Tuning a minibinder against a winged helix-turn-helix regulator

The target was a winged helix-turn-helix transcriptional regulator from a species of Allokutzneria, or possibly one domain of it: MTVQLGATARDSGSCGGDLGPSGCQAHRVLDLIDGKWSVDVLLALKHGPVRHGQLRRAIGGVSQKMLTQTLRDLERARLVSREVRESTVTTVEYSLAPAGHSLLALLRQMHDWAVENISRPAYTT

The starting design was a 64-residue minibinder: PPPPFSSEEDKRLLLKMIKLLFRYMKRTRAPGFKKVYEAILEYFREAGQEDIAEEIEKIYKEIQ

Predicted starting complex, target first:
């Protein structure tokens, strides 16, 4: 009689495929950044720290609730960092984490590759 | 190597990446966006993967 001891493992079925554990991690990250405004926020943070109100104005058309939710998801995905500064008033700023910078660089590379290479009908030879 | 979509999980991952790319191309106003969309769509249709092609059309339409 053997006792099942896998109590700490909780990733048994929501992912997989040929990538195994890496596929599980990729799915988690992509789900966290699946929101309508995720790319907009990442691009708006490209050039350094920004406060919530400044982000909302830079993106345009996003509600405060949606922006807050998007920032929270990106923070959980470790793509965005939230910094609290305490001076005369408490100030919160958001910036890209290193992985956020890497993701934008990847997206630009995918864009450039696609524009340069995905152009031909499959009628080759 | 095996076909790129040997499981439903790999297919879902690919569609999520395509959606992210399309949102990026839309937001940056990429001039070749429609051409990229059409080329990706044609690839999957010629590979006989109409279910994936339909999801890609849905993503593109939603983002427009």

The site ran from a stretch of helix and loop around target C15, G17 and D18, past H27 and the acidic D31, D34 and D40, to a helix bearing L107, M110, H111 and I118. Among the charged residues lay a hydrophobic surface that included L30, I33, V39 and L43. The binder laid its first helix across this site, while its second helix reached the target's A114, V115 and I118.

Every structure and every change in binding described here was predicted by computer, and none was measured. Each candidate was made from, and compared with, the best design up to that point, called the parent sequence.

Candidate 1. With S6→P and Y24→F, predicted affinity fell. In the parent sequence, binder S6 hydrogen-bonded to target D18, and Y24 lay against target V39, L43, L107, R108 and H111. Each mutation removed a hydroxyl, and proline also restricts the backbone. The candidate had no reliable docked structure, so its new contacts could not be read, and either mutation could have been responsible.

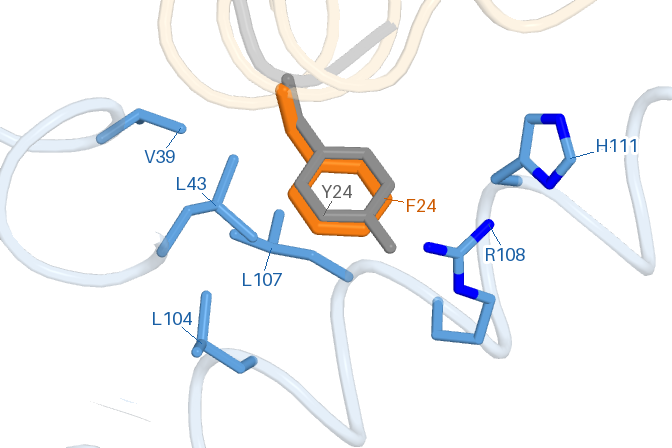
Binder Y24→F among target V39, L43, L107, R108 and H111, with the old side chain gray, the new one orange and target residues blue. Dashes in these pictures mark polar contacts in a single prediction; the discussion ignores those that don't recur across predictions.

Candidate 2. E9→S and R27→K together raised predicted affinity. Binder E9 had rested against target C15 and G17, with a backbone hydrogen bond to H27. Serine kept that bond and added others to H27 and the backbone of C15, which suggested that a small polar group suited this corner. Binder K27 preserved the arginine's salt bridge to target D40 and touched V39 in place of L43. Neither mutation was tested alone, and both entered the parent sequence.

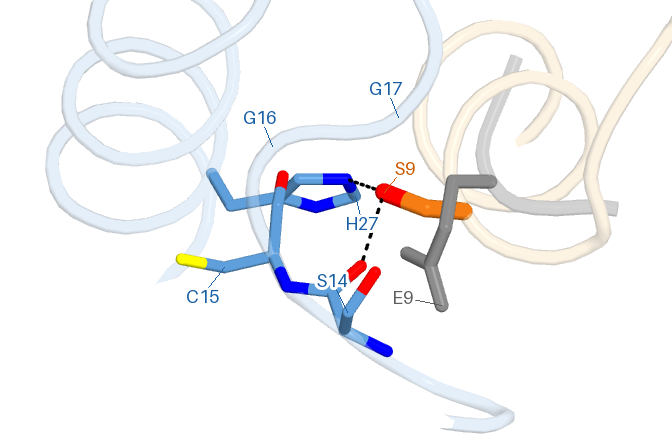
Binder E9→S beside target S14, C15, G16, G17 and H27.

Candidate 3. The pair L21→F and K35→A brought a large rise in predicted affinity. Binder L21 had touched only target M110, whereas phenylalanine spanned L107, M110 and H111, plausibly because its broad ring covered more of that helix face. Binder position 35 gave up its contact with target I118, and the alanine only grazed S119. The contacts pointed toward the ring, though this comparison could not divide the credit. Both mutations were carried forward.

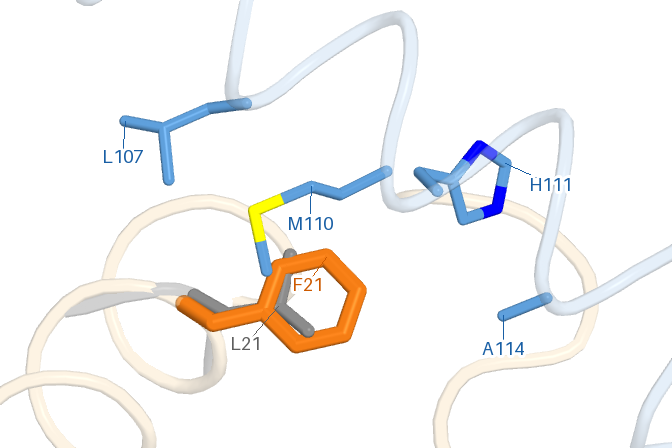
Binder L21→F against target L107, M110, H111 and A114.

Candidate 4. S9→A with K16→Y sent predicted affinity sharply down. Alanine lost the hydrogen bonds that binder S9 had made to target H27 and the backbone of S14. At binder position 16, tyrosine lay along target H27, L30, D31 and D34 and hydrogen-bonded to D31, but gave up the lysine's salt bridge to D31 and hydrogen bond to H27. The extra packing apparently could not repay the polar losses at the two positions.

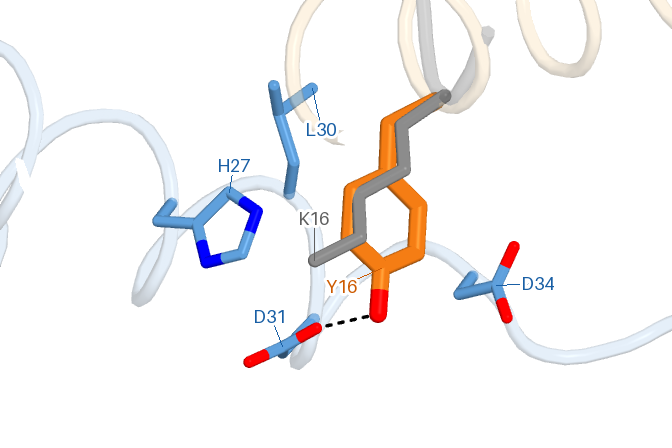
Binder K16→Y near target H27, L30, D31 and D34.

Candidate 5. After K19→E and L20→Y, predicted affinity dropped steeply. Binder K19 had formed a salt bridge with target D34, and glutamate replaced it with a like charge that made little contact. Binder L20 had nestled against target I33 and L107, while the bulkier tyrosine met V39 and L103 instead. The whole binder shifted, and its S9 and D10 each lost a hydrogen bond. Repulsion, crowding or both could have caused this.

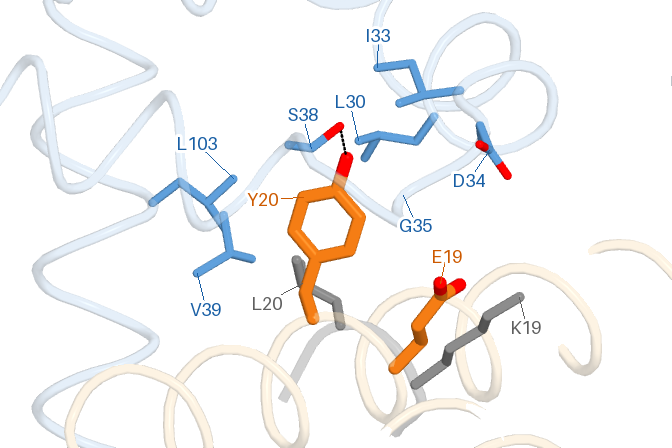
Binder L20→Y and K19→E around target L30, I33, D34, V39 and L103.

Candidate 6. The single mutation L20→I lowered predicted affinity. Isoleucine touched the same target residues, I33 and L107, so the local contacts did not explain the result. Nearby, binder R23 lost a salt bridge to target D34. Isoleucine branches closer to the backbone than leucine and may have seated the helix differently.

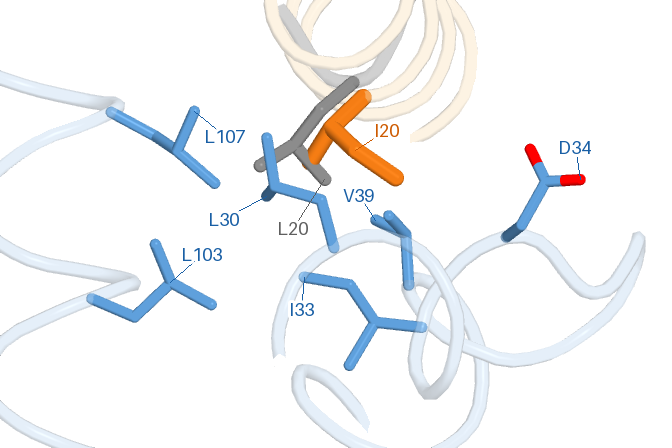
Binder L20→I beside target L30, I33, V39, L103 and L107.

Candidate 7. F5→K and K27→Y produced a large fall in predicted affinity. Binder position 5 had no lasting contact with the target in either form. Tyrosine at 27 lay against target D40 and L43 but could not make the lysine's salt bridge. Binder T28 also lost its contact with target L43, R23 its bridge to D34, and P31 its backbone hydrogen bond to H111, as though the ring had disturbed this end of the helix.

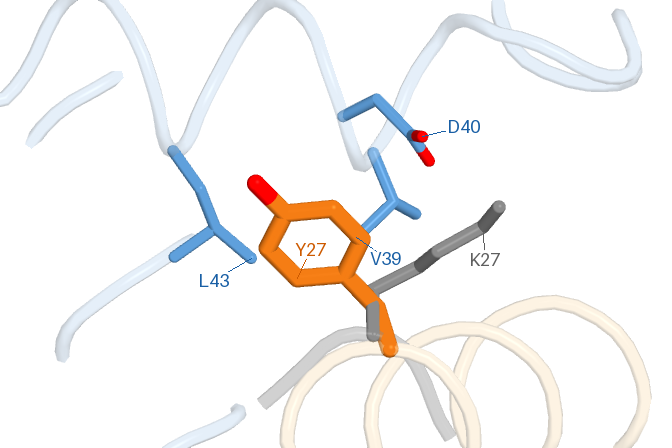
Binder K27→Y next to target V39, D40 and L43.

Candidate 8. Predicted affinity fell with D10→N. Binder D10 sat close to target D18, so removing its negative charge might have seemed helpful. Asparagine kept the hydrogen bond to the D18 backbone and added another to that residue, although it no longer packed against target G17. The contacts offered no clear reason for the decline.

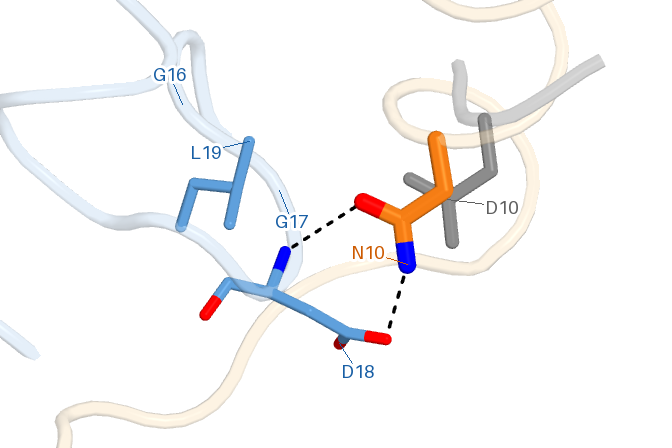
Binder D10→N by target G16, G17, D18 and L19.

Candidate 9. Combining F5→K with K27→S left predicted affinity about level. Binder position 5 again stayed off the target, and serine replaced the salt bridge to target D40 with a hydrogen bond. That bridge therefore seemed dispensable, as did the one from binder R23 to target D34, which also disappeared. Since candidate 7 shared F5→K, its fall probably came from the tyrosine at 27. The parent sequence stayed as it was.

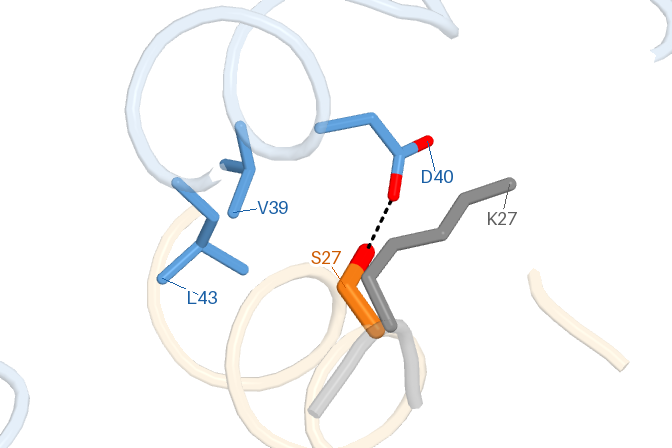
Binder K27→S next to target V39, D40 and L43.

Candidate 10. A39→G, in the binder's second helix, raised predicted affinity. Alanine had packed against target I118, and glycine scarcely reached it. Elsewhere, binder V36 gained contact with target V115, and M17 with L30. Glycine usually destabilizes a helix, but here losing a methyl group may have let the neighbouring surfaces settle closer. This became the parent sequence.

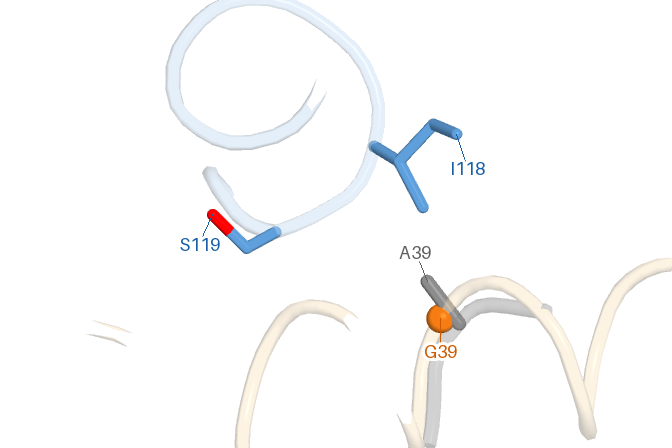
Binder A39→G near target I118 and S119.

Candidate 11. I40→Q cut predicted affinity heavily. Binder I40 had leaned on target I118, which the polar glutamine hardly touched. Three contacts on the first helix went too: binder M17 with target L30, L20 with L103, and Y24 with L104. A hydrophobic side chain at 40 appeared to help hold the binder against the target.

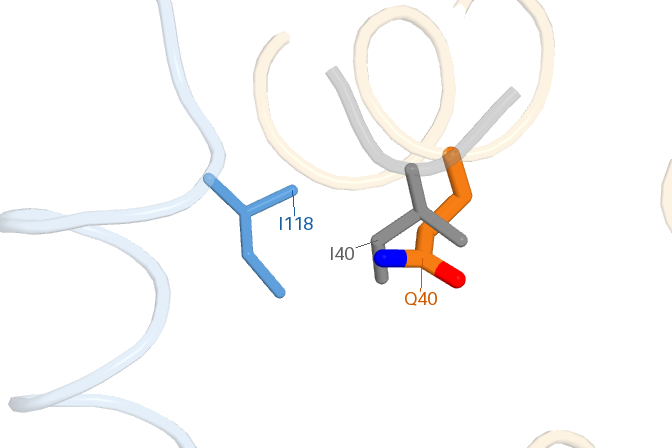
Binder I40→Q opposite target I118.

Candidate 12. With L20→I and P31→K, predicted affinity fell a long way. Isoleucine kept target I33 and L107 but missed L103, which binder L20 now reached in the parent sequence. Lysine at binder position 31 preserved the backbone hydrogen bond to target H111. L20→I had already cost predicted affinity in an earlier parent, and losing a loop-stiffening proline may have added to that, but the shares could not be separated.

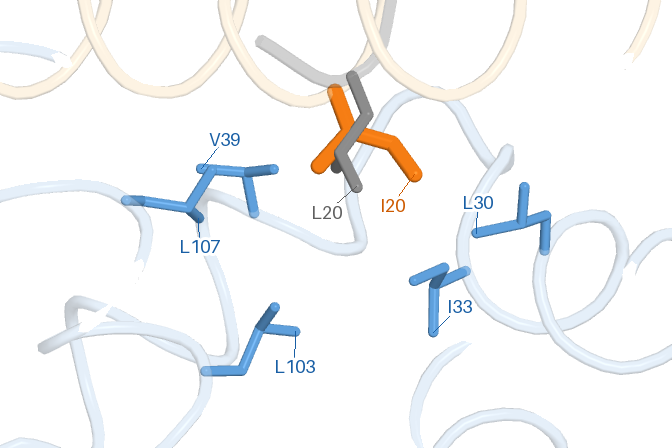
Binder L20→I among target L30, I33, V39, L103 and L107.

Candidate 13. The reversion F21→L caused a steep fall in predicted affinity. Leucine still touched target M110 and H111 but fell short of L107. Binder L20 and Y24 lost target L103 and L104 respectively, and P31 lost its bond to H111. This isolated the value of the phenylalanine and made it the likely main source of the gain in candidate 3.

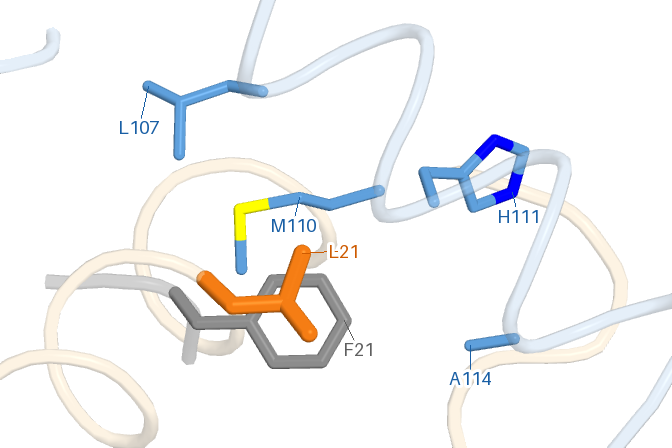
Binder F21→L against target L107, M110, H111 and A114.

Candidate 14. I40→L made little difference to predicted affinity. Leucine packed on target I118 as isoleucine had. Set beside the glutamine result, this suggested that binder position 40 needed hydrophobic character more than an exact shape. The parent sequence kept its isoleucine.

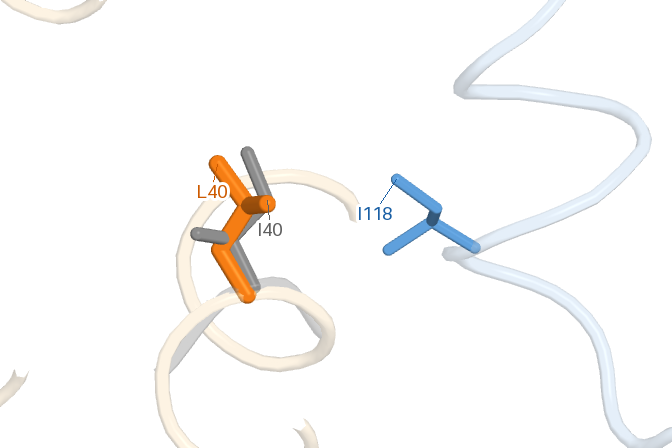
Binder I40→L opposite target I118.

Candidate 15. K19→Q and Y24→E lowered predicted affinity greatly. In the parent sequence, binder K19 paired with target D34, and Y24 lay against L43, L104, L107 and R108. No trustworthy pose emerged for the candidate. Neutralizing the lysine and placing an acid among three leucines were both plausible causes.

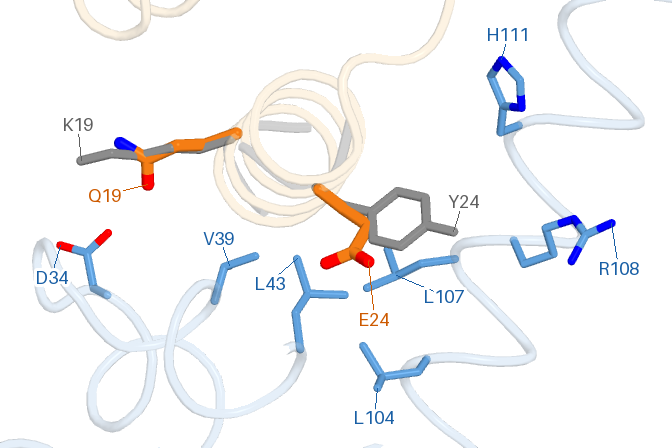
Binder Y24→E and K19→Q, laid onto the parent's pose, with target D34, L43, L104, L107 and R108.

Candidate 16. For R12→Y with A30→V, predicted affinity was far lower. Binder R12 had only brushed target H27, while tyrosine packed on H27 and D31 and hydrogen-bonded to D31. Valine at binder position 30 touched target H111 as alanine had. However, binder S9 and D10 lost hydrogen bonds to the backbones of target C15 and D18. One or both substitutions may have unsettled that end of the interface.

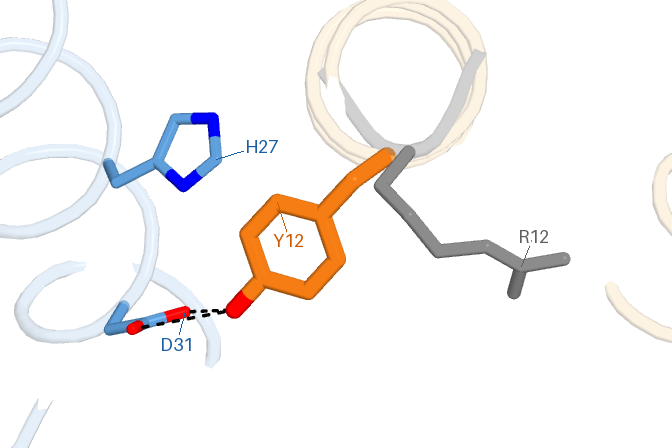
Binder R12→Y beside target H27 and D31.

The best design overall was candidate 10, carrying E9→S, L21→F, R27→K, K35→A and A39→G. Its modelled interface was confident, and its predicted affinity was far above that of the start.

Its sequence was: PPPPFSSESDKRLLLKMIKLFFRYMKKTRAPGFKAVYEGILEYFREAGQEDIAEEIEKIYKEIQ

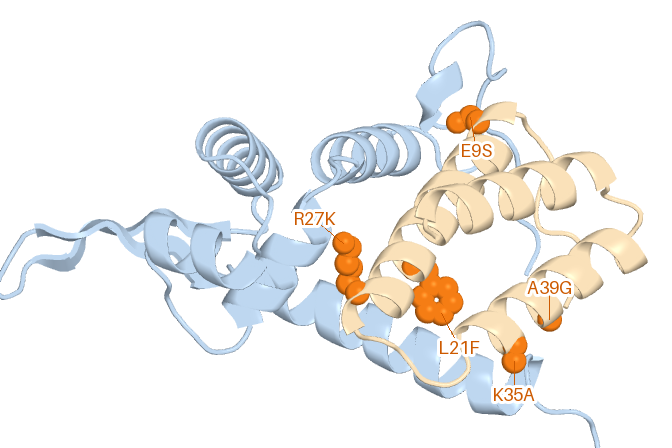
The final complex, with the target pale blue, the binder pale orange and side chains that differ from the start as orange spheres.

The predictions favored a hydrophobic core on the binder's first helix. The clearest preferences were phenylalanine at 21, across target L107, M110 and H111, and leucine at 20, against target I33, L103 and L107. Binder L13, M17 and Y24 extended that core, although none was varied alone. On the second helix, facing target I118, the models preferred glycine over alanine at 39 and accepted isoleucine or leucine at 40.

Around the core, the favored design placed binder S9 and D10 against the target's S14 to D18 stretch, and K16 and K19 opposite target D31 and D34, with only D10 tested in isolation. Binder position 27, facing target D40, tolerated lysine or serine. The predictions argued against isoleucine at 20, leucine at 21, asparagine at 10 and glutamine at 40. Every candidate that introduced a tyrosine, at binder position 12, 16, 20 or 27, also fared much worse, though always with a second mutation. Added contacts, or the removal of a nearby like charge, did not reliably raise predicted affinity.